The target is the YpoC-like domain-containing protein from Abyssicoccus albus.

Target sequence: MINLTTEHDIIDELNRVKNEMEYYIESSDKSFQSSKSVNSELYSMLIITFERYIKLTNMHLKFLSEGSINQEDEFSLNRCKTTPMNFHERIEYLKLRPCKYQSVEQIKSMFIEQKKKYSSLVVRLNNNNN

Starting binder sequence: MAEKLYESFLEKTKNVKDIKELEEIFNAESTALFRVYDFSTDKKEKEAAQKMWGKMKKVFKELLAELEQ

Here is the predicted structure of the unmutated complex.
């Protein structure tokens, strides 16, 4: 089935989440410089936003490779687009999951790595598809 | 829980004639299903949330198509 609309929806959300990542990284750096401690509210947003970024980049790569996304991916895309959790909800959500991250700096490094990997693979996959 | 949200969606949209209202109900019930998925520790309940959302989306698209005629 389709198509350009599905890819467009993925790319739109991915760009939005990428911009949010950049905002939360910058805000976390500014907050740390001011207070000398990690701002837990910004940190929780950064973790959740980064998880969304990983999902969306992988979803777009899957679309480029396979020409479609399945119902599970569509569910995930629409979950990414939903109204953000408040701080209390984010803390409870994160408690239910293994902690994968040790610091803002680690997330920054992982984000830079994911951007490079994604950009490289998009170019390669588009060349394969012509 | 997921099934009850789907049933609630069917009941709330039964006689809705306004596209904006239909979309608002769909968005609210979708958010509720996504929260079930995000906060449940039971794999079967997570899978039920995904399944019920798929069913709800199909019904939503059918209702939307009827109203756009």
């Amino acid at each position: 089935m389709i198509n350009l609309t599905t890819e467009h929806d993925i790319i739109d959300e991915l760009n939005r989440v990428k911009n949010e990542m950049e905002y939360y990284i910058e805000s976390s750096d500014k907050s740390f410089q001011s207070s000398k401690s990690v701002n837990s509210e910004l940190y929780s947003m950064l973790i959740i936003t980064f998880e969304r970024y990983i999902k969306l980049t992988n979803m777009h790569l899957k679309f480029l490779s396979e020409g479609s996304i399945n119902q599970e991916d569509e569910f995930s895309l629409n979950r990414c687009k939903t109204t953000p959790m408040n701080f209390h909800e984010r803390i409870e959500y994160l408690k239910l999951r293994p902690c994968k991250y040790q610091s803002v700096e680690q997330i920054k490094s992982m984000f830079i790595e994911q951007k490079k990997k994604y950009s490289s693979l998009v170019v390669r996959l588009n060349n394969n598809n012509n | 829980m997921a099934e009850k949200l789907y049933e609630s969606f069917l009941e709330k949209t039964k006689n809705v004639k306004d596209i904006k209202e239909l979309e608002e109900i769909f968005n609210a019930e979708s958010t509720a299903l996504f929260r079930v998925y995000d906060f449940s520790t039971d794999k079967k309940e997570k899978e039920a949330a995904q399944k019920m959302w798929g069913k709800m989306k199909k019904v939503f698209k059918e209702l939307l198509a009827e109203l756009e005629q």

Every structure and every effect on binding described here comes from computation, not from experiment.

The first candidate is Asp38Glu, in the binder's second helix. Asp38 forms a salt bridge with target Arg79, rests against Met85 and Tyr93, and hydrogen-bonds through its backbone to Arg97. The substitution is predicted to be highly damaging. Glutamate keeps the salt bridge and adds one to target Arg52, but the Arg97 bond disappears, as does a bond from binder Arg35 to the target's Thr83 backbone. The longer side chain probably disturbs a close fit.

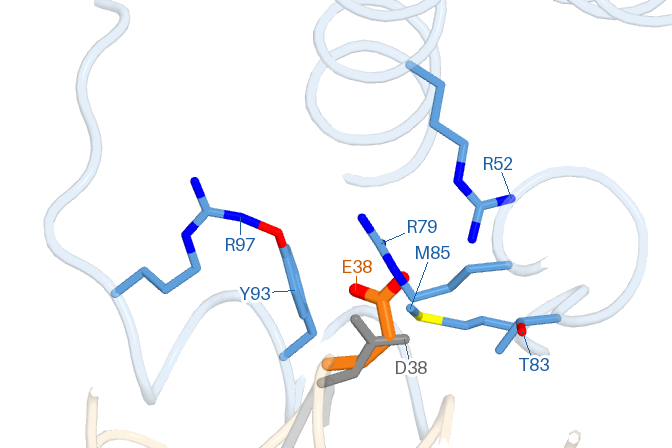
Asp38Glu with target Arg52, Arg79, Met85, Tyr93 and Arg97, showing the old side chain in gray, the new one in orange and target residues in blue. These views use one predicted model apiece and draw its polar contacts as dashes; a bond that most other predictions lack is treated as absent in the text.

Phe39Tyr adds a hydroxyl to a ring that lies among target Met85, Glu89, Glu92, Tyr93 and Leu96. This candidate scores far below the starting design. The model cannot place the tyrosine reliably, so its contacts offer no explanation.

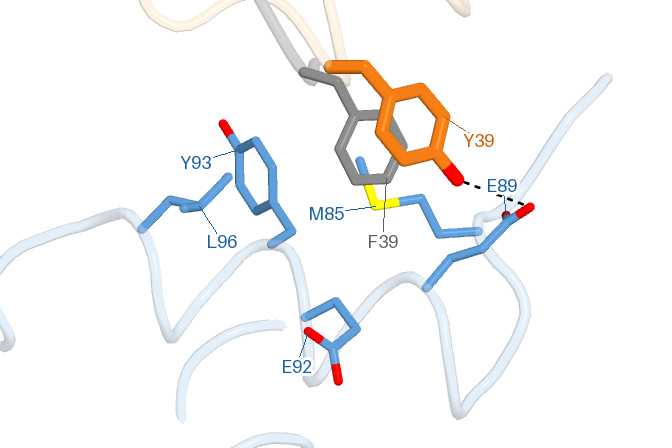
Phe39Tyr with target Met85, Glu89, Glu92, Tyr93 and Leu96.

In the binder's third helix, Gln50Glu puts a charge on a residue that leans against target Phe75. The effect is predicted to be neutral, and the starting design remains the running best. Glutamate still meets Phe75 and now reaches target Glu72, though their like charges may cancel any gain. Binder Phe34 and Arg35 also lose contacts with the target's Thr82 and Thr83, respectively.

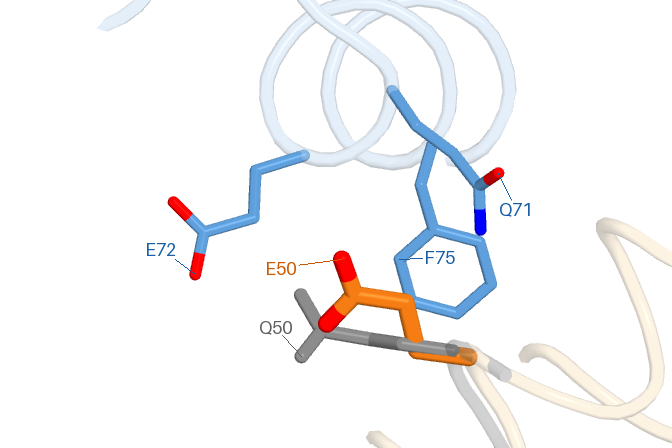
Gln50Glu with target Gln71, Glu72 and Phe75.

Gln50Ile replaces the same glutamine, beside target Phe75, with a branched hydrocarbon. It is predicted to be beneficial and becomes the running best. Isoleucine contacts both Phe75 and Glu72 of the target. A nonpolar side chain probably suits the aromatic ring better than an amide does, and it brings no negative charge near Glu72.

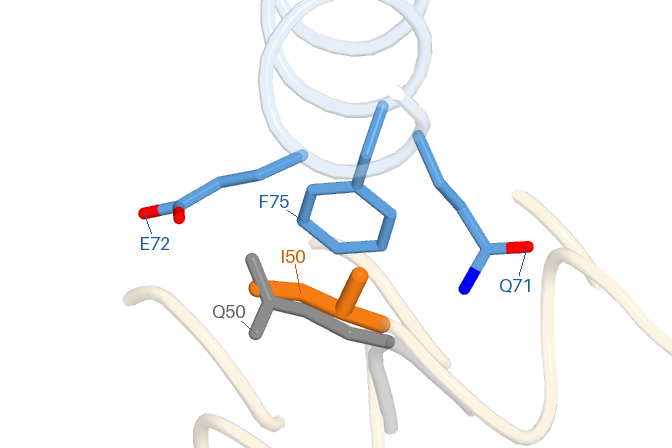
Gln50Ile with target Gln71, Glu72 and Phe75.

One helical turn along, Gly54Phe adds a ring where the binder only grazes target Gln71. By the model, this candidate is more likely to bind, so the running best now carries Gln50Ile/Gly54Phe. The ring lies against target Gln71, Glu74 and Phe75, apparently covering surface that glycine leaves bare. Binder Arg35 gains contacts with the target's Pro84 backbone and Met85, while Ile50 draws away from target Glu72, and Trp53 and Lys57 stop packing against target Glu74.

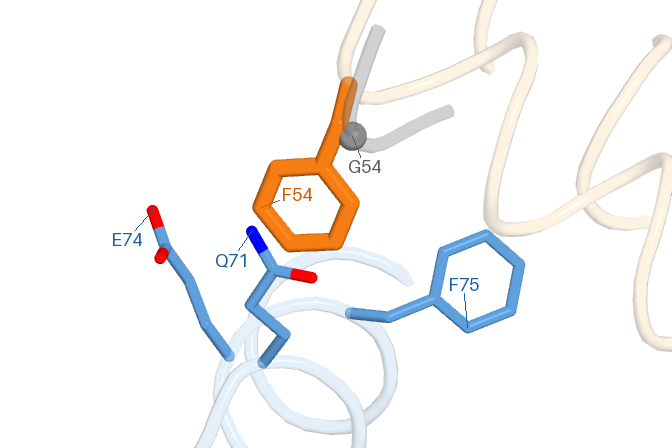
Gly54Phe with target Gln71, Glu74 and Phe75.

Arg35Tyr changes a binder residue that now hydrogen-bonds to the target backbone at Thr83 and Pro84, touches Met85 and forms a salt bridge with Glu89. The result falls far below the running best in score. Tyrosine contacts and hydrogen-bonds to Glu89 but misses the loop, and binder Thr31 loses its bond to target Thr82. A neutral, rigid ring seems unable to replace arginine's charge and multiple hydrogen-bond donors.

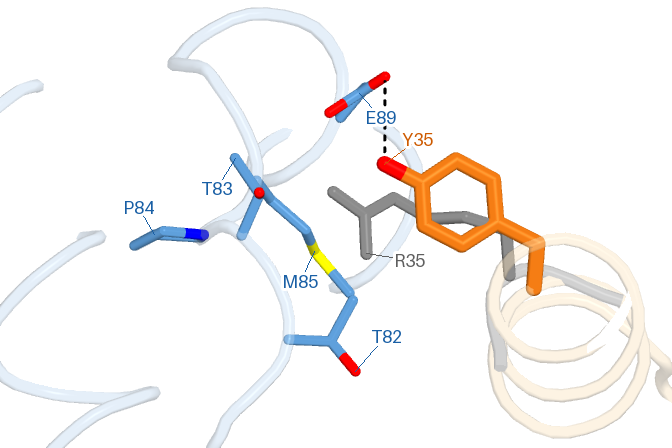
Arg35Tyr with target Thr82, Thr83, Pro84, Met85 and Glu89.

Next, Phe34Trp enlarges the binder ring that sits against target Phe75, Asn78, Arg79 and Thr82. The model finds it strongly deleterious. Tryptophan hydrogen-bonds to the Phe75 backbone and touches Ser76 and Arg79, but leaves Asn78 and Thr82. Binder Thr31 switches from target Thr82 to Thr83, and binder Tyr37 trades target Arg79 for Glu72. The larger ring may be too bulky to sit well here.

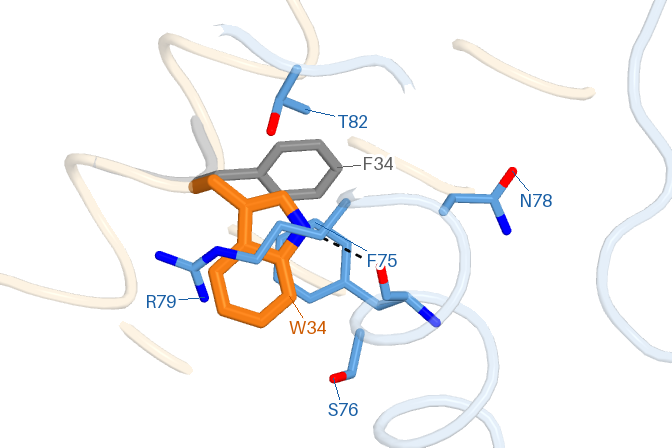
Phe34Trp with target Phe75, Ser76, Asn78, Arg79 and Thr82.

Phe34Gln offers a flexible polar side chain to that same patch of target Phe75, Asn78, Arg79 and Thr82. It is predicted to be tolerated, scoring about level with the running best, which keeps Phe34. Glutamine lies against Phe75 and Arg79 and hydrogen-bonds to both, in the case of Phe75 through the backbone. Binder Leu33 also reaches Phe75. These gains plausibly make up for the missing ring. Binder Thr31 again moves to target Thr83, so that shift alone is unlikely to explain the tryptophan result.

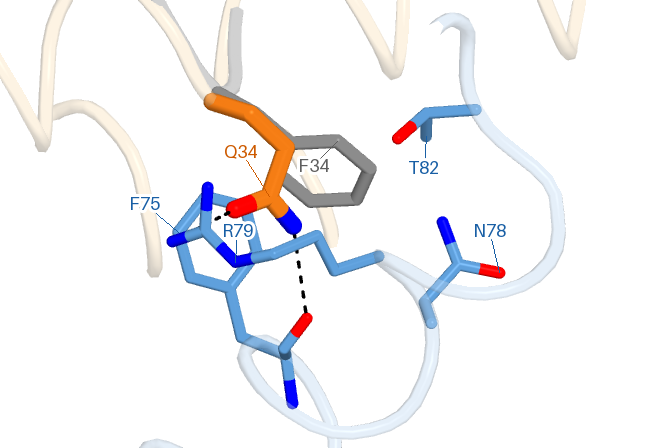
Phe34Gln with target Phe75, Asn78, Arg79 and Thr82.

With Phe34Ala, the ring facing target Phe75, Asn78, Arg79 and Thr82 shrinks to a methyl group. This candidate is much less likely to bind, by the model. Alanine touches only Arg79, and the neighboring binder residues rearrange as they do with tryptophan. Together, the variants suggest that position 34 needs a side chain that fills the space without crowding it, whether aromatic or polar.

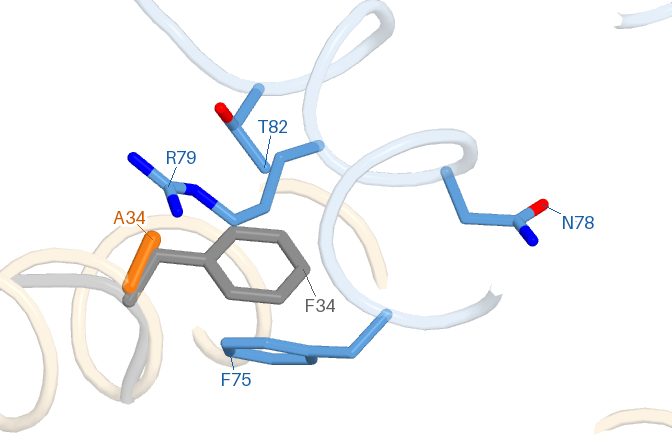
Phe34Ala with target Phe75, Asn78, Arg79 and Thr82.

Thr31Ser removes a methyl group from the binder residue that hydrogen-bonds to target Thr82. It is predicted to be damaging. Serine makes only faint contact with Thr82, and binder Arg35 lets go of the target's Pro84 backbone and Met85. Threonine's branch may hold the hydroxyl in position and so steady this edge of the interface.

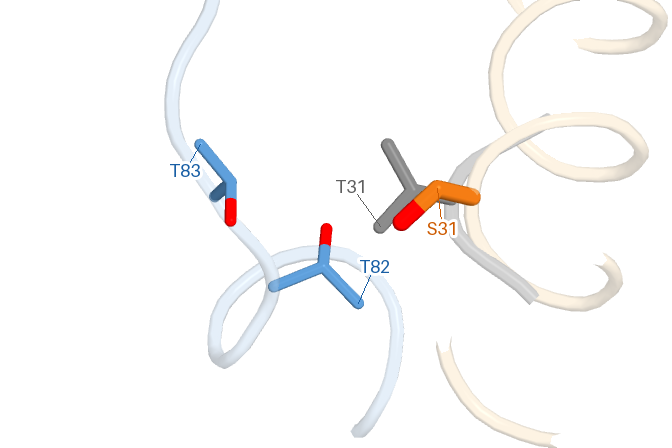
Thr31Ser with target Thr82 and Thr83.

Ala49Gly trims a residue in the binder's third helix that only brushes target Phe75. The candidate scores below the running best. Glycine is just as peripheral, and binder Leu33 gains a contact with Phe75, so the contacts do not account for the drop. Glycine's low helix propensity is a possible cause.

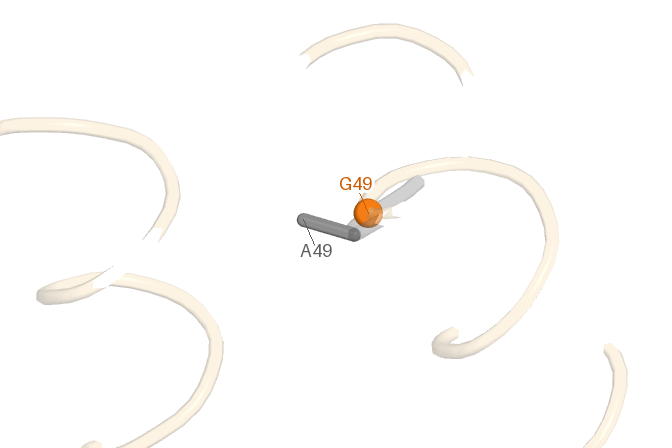
Ala49Gly, with no target residue close enough to be drawn.

Phe39Tyr is now tried on the Gln50Ile/Gly54Phe background, where Phe39 still sits among target Met85, Glu89, Glu92, Tyr93 and Leu96. Again the predicted damage is large. This time the tyrosine can be placed: it hydrogen-bonds to the Glu89 backbone and touches Glu89 and Tyr93, but loses Met85, Glu92 and Leu96. Binder Thr31 and Arg35 also lose their bonds to target Thr82 and Pro84, respectively. The hydroxyl probably pulls the ring out of a snug, largely nonpolar site.

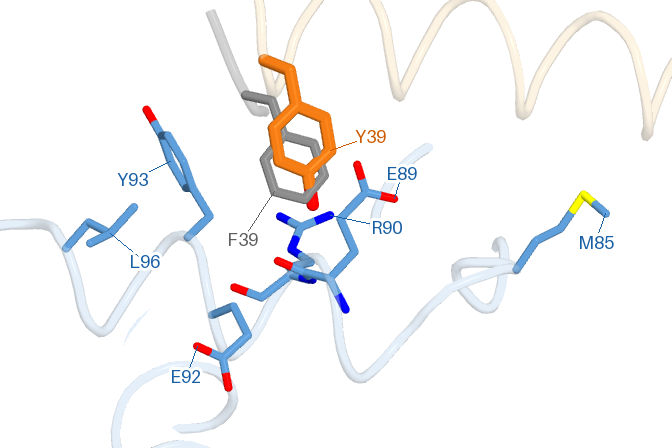
Phe39Tyr with target Met85, Glu89, Glu92, Tyr93 and Leu96.

Arg35His puts a shorter, mostly uncharged side chain in place of the arginine that spans the target's Thr83 to Met85 loop and Glu89. The substitution is predicted to be deleterious. Histidine hardly reaches Glu89 and makes no loop contacts, and the bond from binder Thr31 to target Thr82 is lost. Both reach and charge appear to matter here.

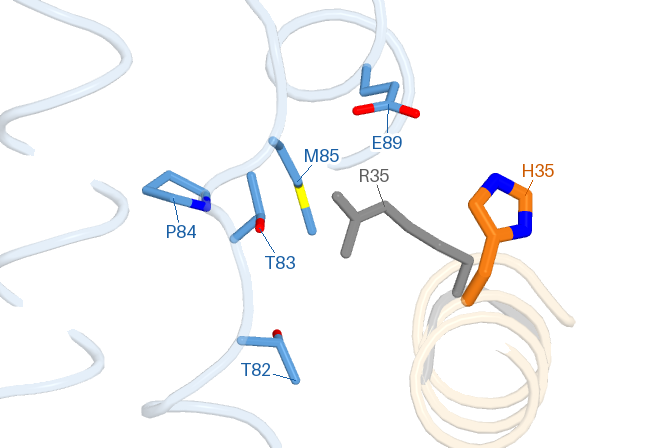
Arg35His with target Thr82, Thr83, Pro84, Met85 and Glu89.

Phe54Tyr adds a hydroxyl to the binder ring covering target Gln71, Glu74 and Phe75. By the model, binding becomes far less likely. Tyrosine stays against Gln71 and Glu74 and hydrogen-bonds to the latter, but no longer meets Phe75. The polar bond seems a poor exchange for contact between the aromatic rings.

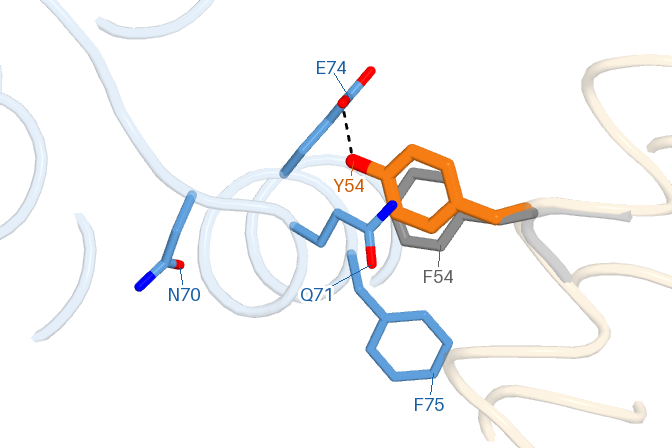
Phe54Tyr with target Gln71, Glu74 and Phe75.

Ile50Met lengthens a binder side chain whose target partner in the running best is Phe75. The change is predicted to be neutral, and Ile50 stays. Methionine keeps the Phe75 contact and extends to target Glu72. This position seems to care more about nonpolar character than exact shape.

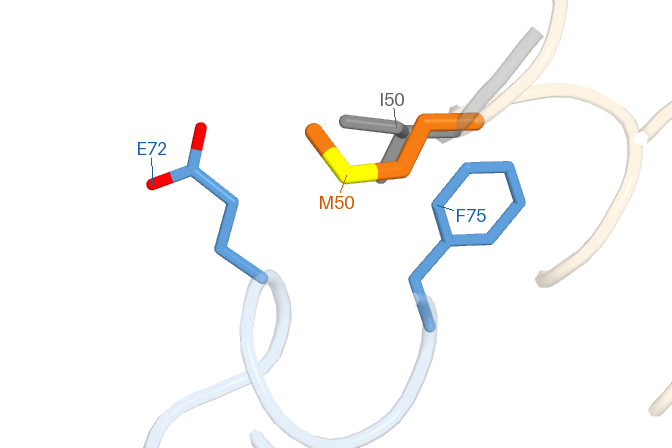
Ile50Met with target Glu72 and Phe75.

Arg35Asn substitutes a short amide for the arginine that engages target Thr83, Pro84, Met85 and Glu89. It is predicted to be severely damaging. Asparagine makes no lasting contact with the target, and binder Thr31 once more loses target Thr82. Like tyrosine and histidine, it apparently cannot bridge the loop and the glutamate.

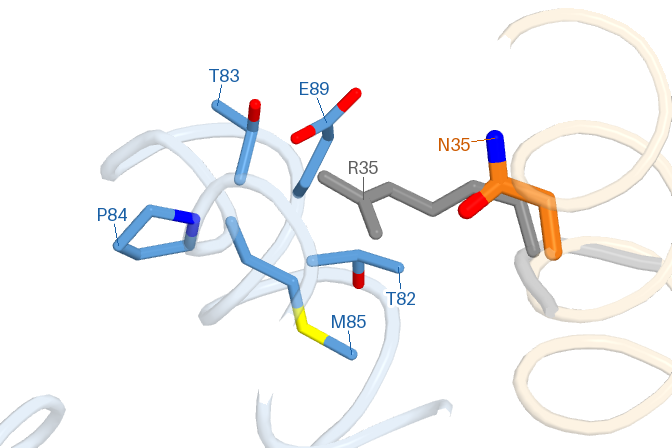
Arg35Asn with target Thr82, Thr83, Pro84, Met85 and Glu89.

The best design overall is Gln50Ile/Gly54Phe, which scores far above the starting design and has a confidently predicted interface.

Final binder sequence: MAEKLYESFLEKTKNVKDIKELEEIFNAESTALFRVYDFSTDKKEKEAAIKMWFKMKKVFKELLAELEQ

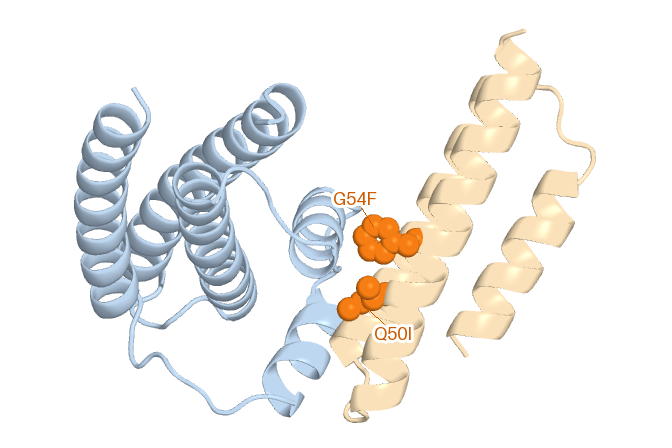
The final complex, with the target in pale blue, the binder in pale orange and the side chains that differ from the start as orange spheres.

The predictions favor a binder that surrounds target Phe75 with nonpolar side chains: isoleucine or methionine at binder position 50 and phenylalanine at 54, alongside Tyr37 and Trp53, whose roles are untested. Binder position 34, facing target Phe75 and Arg79, does well with phenylalanine or glutamine and poorly with tryptophan or alanine. Phenylalanine is also preferred at 39, against target Met85, Tyr93 and Leu96.

On the polar side, the model favors binder Thr31 for target Thr82, the long, charged Arg35 for the loop backbone and Glu89, and the short Asp38 for Arg79. It disfavors tyrosine at binder positions 39 and 54, tyrosine, histidine or asparagine at 35, serine at 31, glutamate at 38 and glycine at 49. Against this target, a new hydrogen bond or salt bridge is seldom predicted to repay the contacts it displaces.